# Side-chain swaps in a nanobody against an actinomycete acyl carrier protein

A tryptophan in a short helical segment near the C-terminus marks this site on an acyl carrier protein from Actinomycetes. The site also takes in the preceding loop and an arginine-rich helix. All structures and binding effects described here were computed, and none was measured.

Target sequence: MPASDKTLDDVAEQLVAIWKSVLKTSDIDPDSNLHDLGATSLAAVRIRSRVRAQLGKEIDIVALLEHPTPRELAVLVVDAPAWSGPQAWHQIEWTPGV

Starting nanobody: EVQLVESGGGLVQPGGSLRLSCAASGRTDDTIELGWFRQAPGKGRELVASISVANGKTYYPDSVEGRFTISRDNAKRMVYLQMNSLRAEDTAVYYCAAKVLLDDGGTVDYWGQGTQVTVSS

Predicted complex (target, then binder):
Amino acid sequence: MPASDKTLDDVAEQLVAIWKSVLKTSDIDPDSNLHDLGATSLAAVRIRSRVRAQLGKEIDIVALLEHPTPRELAVLVVDAPAWSGPQAWHQIEWTPGV
Amino acid sequence: EVQLVESGGGLVQPGGSLRLSCAASGRTDDTIELGWFRQAPGKGRELVASISVANGKTYYPDSVEGRFTISRDNAKRMVYLQMNSLRAEDTAVYYCAAKVLLDDGGTVDYWGQGTQVTVSS
């Protein structure tokens, strides 16, 4: 995961890709602002989902909306706590009650 | 929805090798875990390899550790299982699987149709 300035640029690029996917547009750069793009609260939820799935990081929705560009959010994502997520398949095999 | 199609199964002698492929298509952006399961006749389906999308960590049960390797090619949306030093007990239908994160925080698993691997003299 991210640990340096080089990592910060990599995370920003990944967030650009996430913006493009969620907003269904290719016209996104690191300074594209969700508010200027007319993004809905559902878009913010979907971005958090993609950050969880693709980057393994937990970001609060409020923090996401307060840092609404890939460049700004990348700063938070780099240092964000790991997303706990659902149990991995191998963990289910050892869970009581299966 | 995610579609998974396996290929590469077949008949192989003990000690031989096979490489299984899985082509993924559809809405794959929310996939959080990819893997291979197998099911032998009269047995339950068991995990034989998995990989975390976010961090690339892999898992193998003791029965295949050191012999099987999962890998992926994100650009091609492919998942592979390299199977070496095959044994008769590896005979099974092998399934590619994807765990997909839903908007509400739950998950759903998608499965391929399976490909038969038979290890026999």

Numbering runs sequentially along each chain rather than by an antibody scheme. At the start, the nanobody's framework and CDR residues surrounded target Trp89, while aspartates in CDR1 and CDR3 paired with target Arg50 and Arg46. Every swap was made in the binder, on the running best, which was initially the starting nanobody.

## Trial 1: D29Y + D30E

In CDR1, Asp29 and Asp30 formed salt bridges with target Arg50, and Asp29 also hydrogen-bonded to target Ser21 and Gln54. The modelled interaction got weaker with the swaps. Glu30 kept its salt bridge, while Tyr29 retained the backbone bond to Gln54 but merely rested against Ser21 and Arg50. The ring may have suited this polar spot poorly, although neither swap was tested alone.

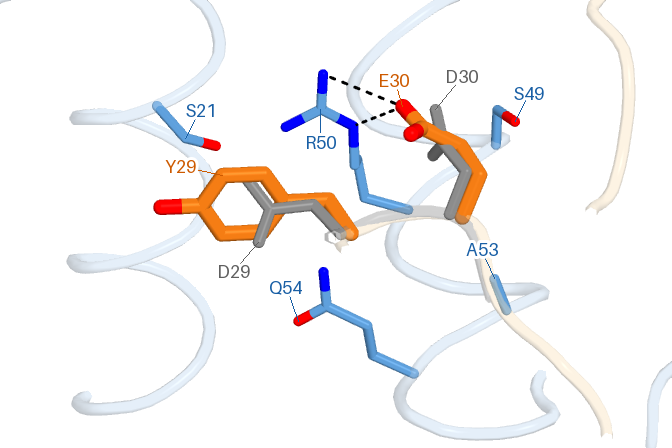
D29Y + D30E near target Ser21, Arg50 and Gln54, with old side chains in gray, new ones in orange and target residues in blue. Throughout, dashed lines are the polar contacts of just the one model drawn; the text goes by what most predictions agree on, which may be fewer bonds.

## Trial 2: L34S + T107S

Leu34 in CDR1 only grazed target Trp89, and Thr107 in CDR3 lay against target Pro86. The pair was predicted to be harmless, but offered no gain and was not kept. The serines made the same contacts, suggesting that the threonine methyl was dispensable.

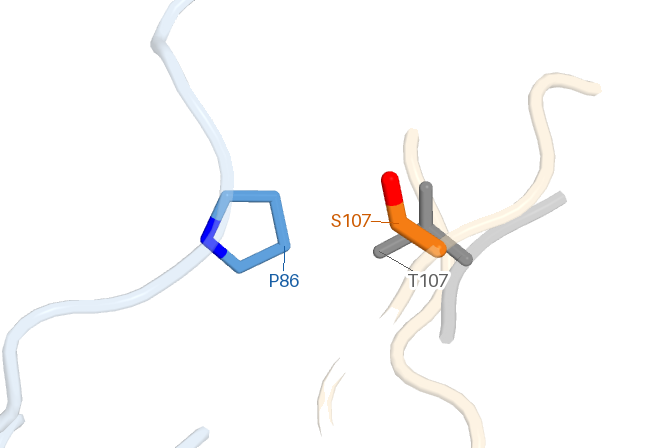
T107S beside target Pro86.

## Trial 3: L34S

This trial isolated the swap of Leu34, on the fringe of target Trp89. Predicted binding was essentially unchanged, and leucine stayed. Ser34 also just brushed the tryptophan, so this side chain probably contributed little to the interface.

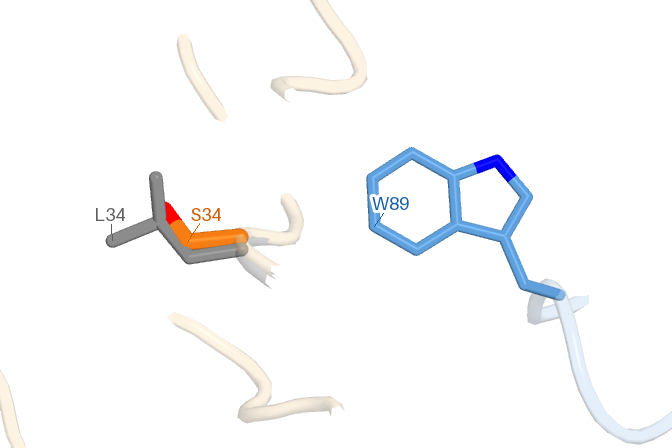
L34S beside target Trp89.

## Trial 4: A54L + V100L

Ala54 in CDR2 lightly touched the target from Ala53 to Gly56, at the end of the arginine-rich helix. Val100 in CDR3 had no stable partner. Together the swaps were predicted to impair binding. Leu54 settled against target Leu55 and Gly56, binder Leu101 gained contact with target Ala53, and Leu100 stayed off the target. These added contacts did not explain the loss, which could have come from either swap.

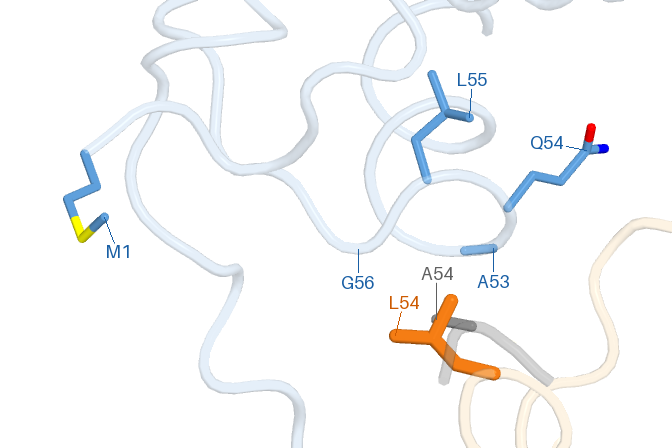
A54L near target Ala53, Gln54, Leu55 and Gly56.

## Trial 5: V53I + N55Y

In CDR2, Val53 skimmed target Ala53, and Asn55 made no lasting contact. The modelled interaction was about as strong afterwards, and the running best stood. Ile53 remained peripheral, while Tyr55 lay against target Gly56 and hydrogen-bonded to its backbone. At this edge of the site, a new bond may only have repaid the cost of displacing water.

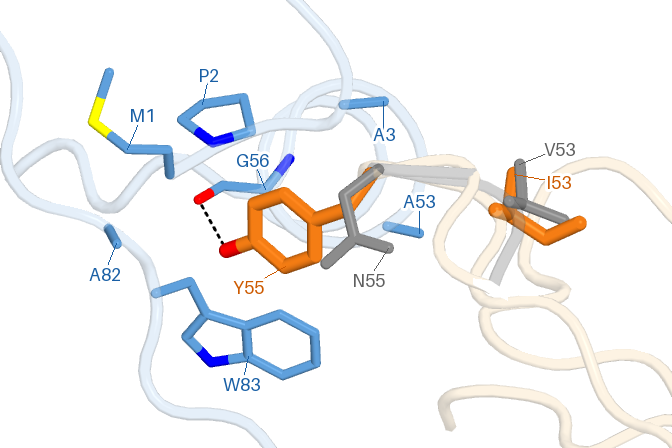
V53I + N55Y near target Ala53, Gly56 and Trp83.

## Trial 6: L101E

Leu101 in CDR3 nestled against target Arg52 and Trp83. Glutamate was predicted to destabilize the complex severely. No reliable bound arrangement emerged, so its contacts could not be read. Despite the nearby arginine, the position probably needed a nonpolar surface to cover the tryptophan and the arginine's hydrocarbon stem.

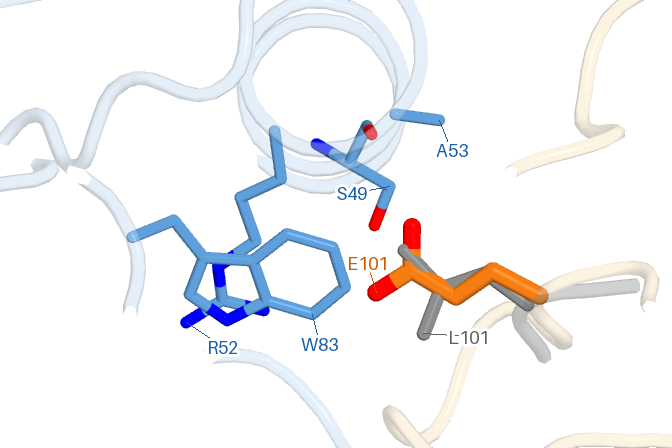
L101E with target Ser49, Arg52, Ala53 and Trp83.

## Trial 7: D29E + D30N

The CDR1 aspartates that paired with target Arg50 were swapped again, this time for a longer acid and a neutral amide. This was predicted to improve binding, and the design became the running best. Glu29 lay along Arg50 and kept the backbone bond to target Gln54, while Asn30 hydrogen-bonded to Arg50. The salt bridges and the bond to target Ser21 were gone, so the contacts did not account for the gain. Those ion pairs may have been worth little, as is common for exposed ones.

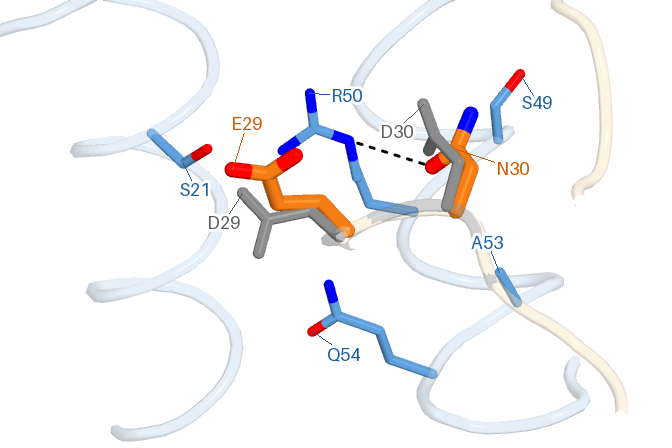
D29E + D30N near target Ser21, Arg50 and Gln54.

## Trial 8: E29T + D103Q

Glu29 touched target Arg50 and Gln54, and Asp103 in CDR3 formed a salt bridge with target Arg46. With both swapped, the modelled interaction got much weaker. Thr29 kept those partners and added a hydrogen bond to Arg50, but Gln103 only brushed target Leu42, Val45 and Arg46. The lost salt bridge was a plausible cause, as was removing so much negative charge opposite a basic helix. The swaps were not separated.

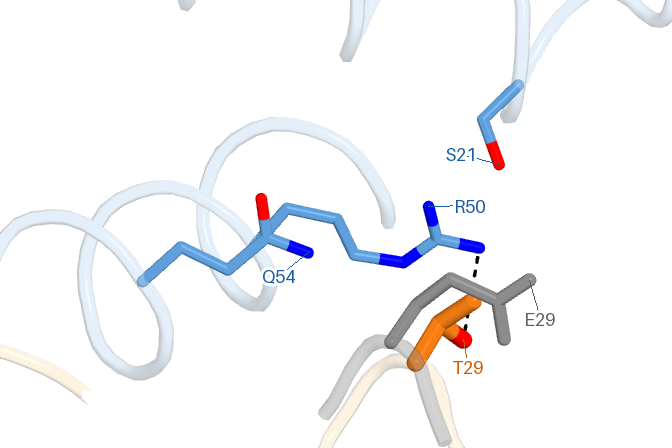
E29T near target Ser21, Arg50 and Gln54.

## Trial 9: Y59R

Tyr59 in CDR2 rested against target His90. Arginine here was predicted to be harmful. It found no stable partner, and binder Lys99 lost its hydrogen bond to the backbone of target Gln87. The flat ring likely supported the histidine in a way that a flexible, charged chain could not.

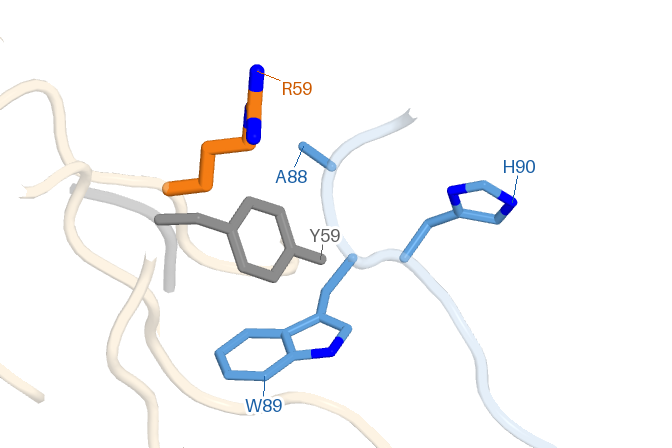
Y59R near target Ala88, Trp89 and His90.

## Trial 10: S50G

Ser50 in CDR2 made only glancing contact with target Trp89. Removing its side chain weakened the modelled interaction. Gly50 had no persistent contact, and the bond from binder Lys99 to target Gln87 again disappeared. Glycine may have loosened the strand lining the tryptophan's pocket.

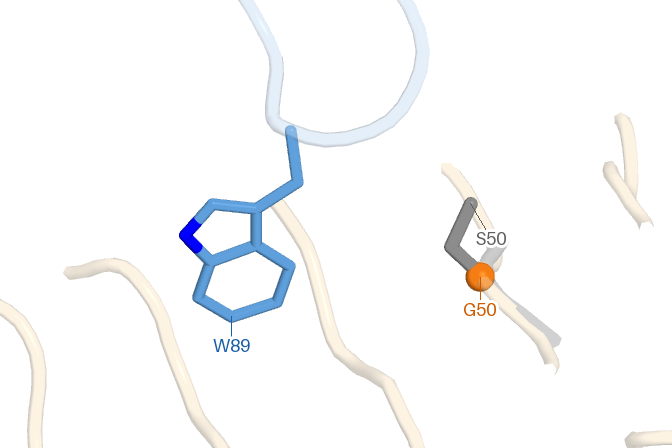
S50G beside target Trp89.

## Trial 11: N30S + A54V

In the running best, Asn30 hydrogen-bonded to target Arg50, and Ala54 leaned on target Leu55. The combination was predicted to destabilize the complex. Ser30 only grazed target Arg50 and Ala53, while Val54 contacted target Gly56. Serine may have been too short to keep the hydrogen bond, but valine could also have contributed.

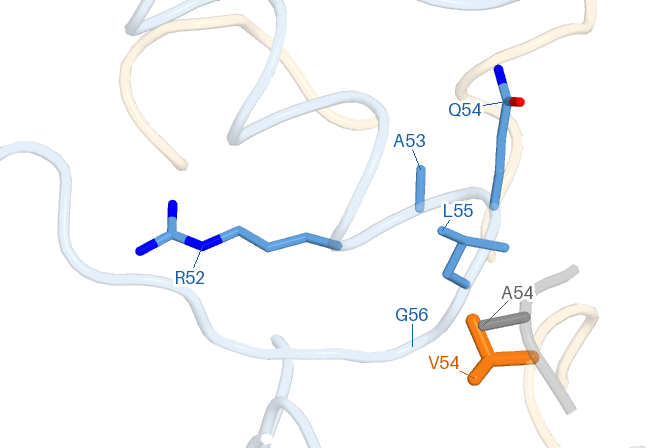
A54V near target Ala53, Gln54, Leu55 and Gly56.

## Trial 12: G35V

Gly35 in CDR1 sat just within reach of target Trp89. Valine was predicted to impair binding. It pressed on the tryptophan, and binder Asp103 gained a hydrogen bond to target Ser49. However, binder Asp109 and Lys99 lost their bonds to target Trp89 and Gln87, and binder Phe37 lost touch with target Trp94. The added bulk probably took space that Trp89 needed and shifted the surrounding segment.

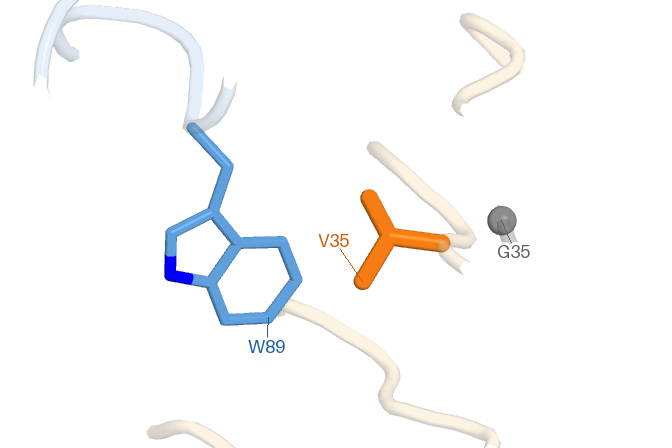
G35V beside target Trp89.

## Trial 13: E33V

Glu33 in CDR1 lay against target Ala88 and Trp89 and hydrogen-bonded to the Trp89 backbone. The modelled interaction got weaker with valine, which touched target Gln87 instead. Binder Lys99 and Asp109 lost their bonds to target Gln87 and Trp89, although binder Asp103 gained one to target Ser49. A short hydrocarbon side chain cannot accept a hydrogen bond, and losing that anchor likely disturbed its neighbours.

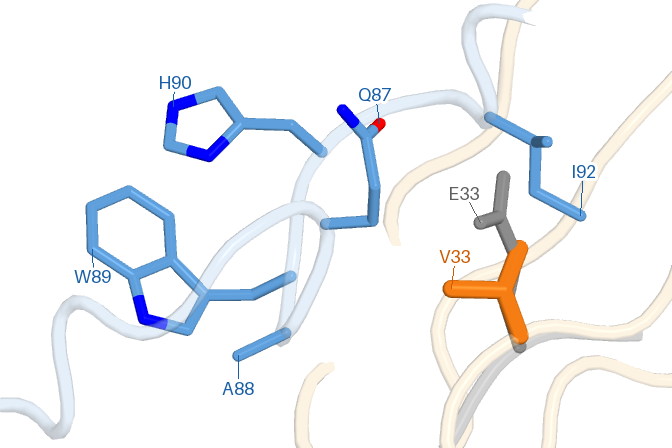
E33V near target Gln87, Ala88, Trp89 and His90.

## Trial 14: E33F

Glu33, with its bond to the target Trp89 backbone, was next swapped for an aromatic residue. This too was predicted to be harmful. Phe33 covered target Gln87, Ala88 and Trp89, and binder Ser50 closed on Trp89, but the backbone bonds made by Glu33 and binder Lys99 were lost. Taken with valine, this suggested that hydrophobic contact could not replace the carboxylate.

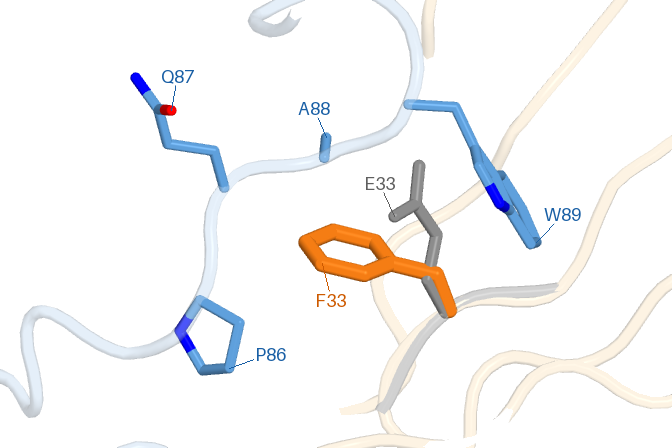
E33F near target Pro86, Gln87, Ala88 and Trp89.

## Trial 15: A54P

Ala54, which touched target Leu55, was swapped on its own. Proline was predicted to stabilize the complex and was carried into the running best. Pro54 rested on target Gly56, as valine had in trial 11, so that contact alone did not explain the gain. Its ring may have stiffened CDR2 in a suitable shape.

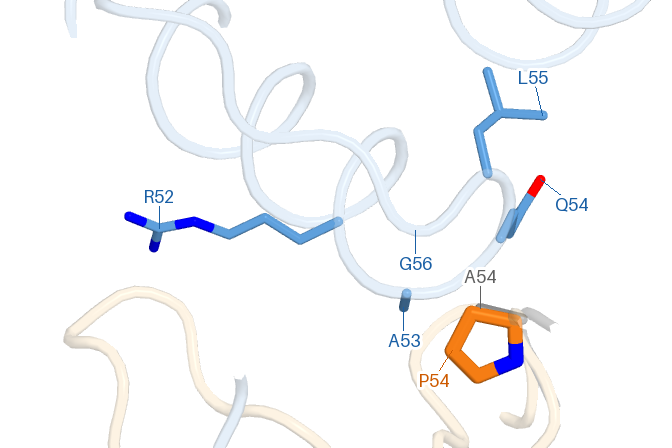
A54P near target Ala53, Gln54, Leu55 and Gly56.

## Trial 16: Y59G + A97S

Tyr59 supported target His90, and Ala97 in CDR3 lay against target Trp89. The pair was predicted to impair binding greatly. Gly59 hardly reached His90, while Ser97 still touched Trp89. Binder Ser50 gained contact with Trp89 and a hydrogen bond to His90, but binder Asp109 lost its hold on Trp89, and the Lys99 bond to target Gln87 broke. Losing the tyrosine ring fitted the result of trial 9, though a hydroxyl beside the tryptophan may have added to the cost.

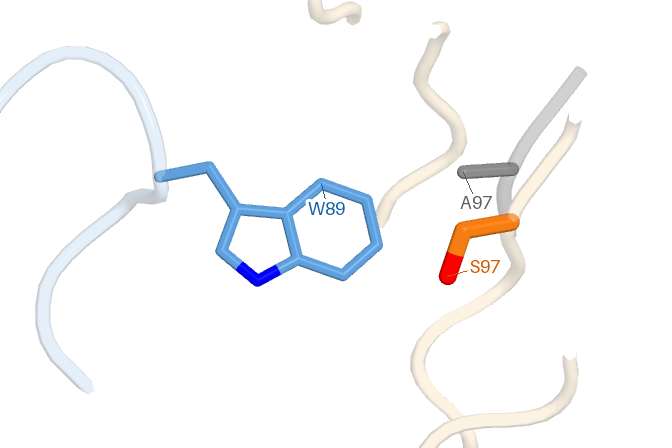
A97S beside target Trp89.

## Trial 17: P54L + L101Y

Pro54 touched target Gly56, and Leu101 now contacted target Ser49, Arg52 and Trp83. The modelled interaction got stronger, and both swaps were kept. Tyr101 retained the leucine's partners, added target Ala53 and hydrogen-bonded to Arg52, while Leu54 reached Trp83. Binder Glu29 and Asn30 left target Arg50, with Glu29 trading its backbone bond to target Gln54 for packing and Asn30 bonding to Gln54 and touching Ala53. Tyrosine plausibly suited this mixed patch by offering both a ring and a hydroxyl. Neither swap could be credited alone, and Leu54 had been part of an unfavourable pair in trial 4.

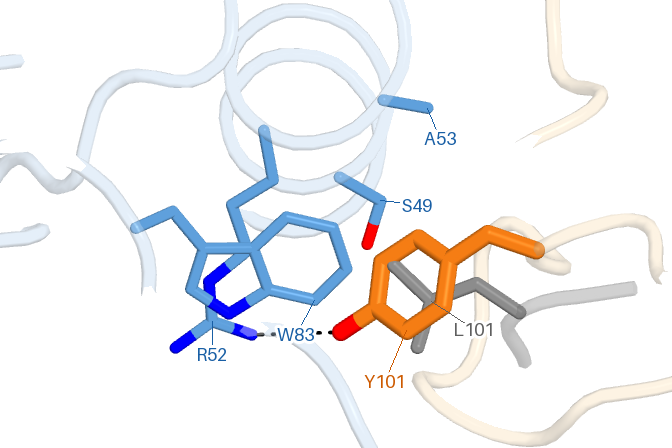
L101Y with target Ser49, Arg52, Ala53 and Trp83.

## The final design

The best design overall came from trial 17 and differed from the start by D29E + D30N + A54L + L101Y. It was predicted to bind far better than the starting nanobody, with a confidently modelled interface.

Final nanobody: EVQLVESGGGLVQPGGSLRLSCAASGRTENTIELGWFRQAPGKGRELVASISVLNGKTYYPDSVEGRFTISRDNAKRMVYLQMNSLRAEDTAVYYCAAKVYLDDGGTVDYWGQGTQVTVSS

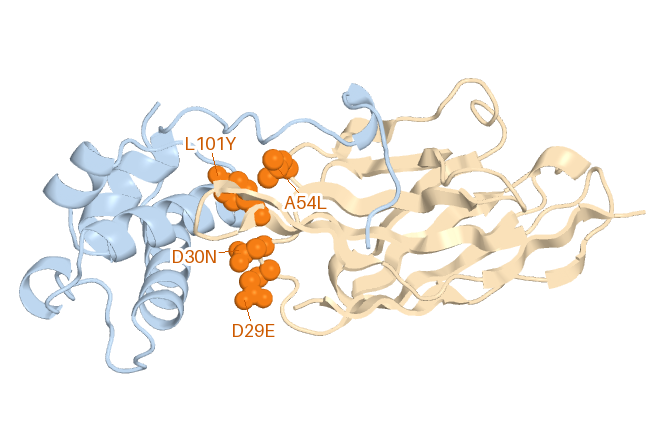
The whole final complex, with the target in pale blue, the binder in pale orange and side chains that differ from the start as orange spheres.

## What the target wants from a binder

The predictions favored an undisturbed pocket for target Trp89, lined by binder Phe37, Leu47, Ala97 and Lys99, with Gly35 leaving room and Ser50 retained. Binder Glu33 and Asp109 hydrogen-bonded to Trp89, Lys99 bonded to the backbone of target Gln87, and the ring of Tyr59 supported target His90. Bulk at binder position 35, hydrophobic residues at 33, glycine at 50 and loss of the ring at 59 were all disfavored.

Around target Arg52 and Trp83, the predictions favored a large, uncharged side chain at binder position 101, best as tyrosine alongside Leu54, and strongly disfavored glutamate. Along the basic helix they favored Glu29 with Asn30, and keeping Asp103, which finally paired with target Arg50. Removing the acids at 29 and 103 together was very costly in the models. Binder positions 34, 53, 55 and 107 tolerated the swaps tried, and extra contacts did not compensate when the hydrogen bonds around target Trp89 were lost.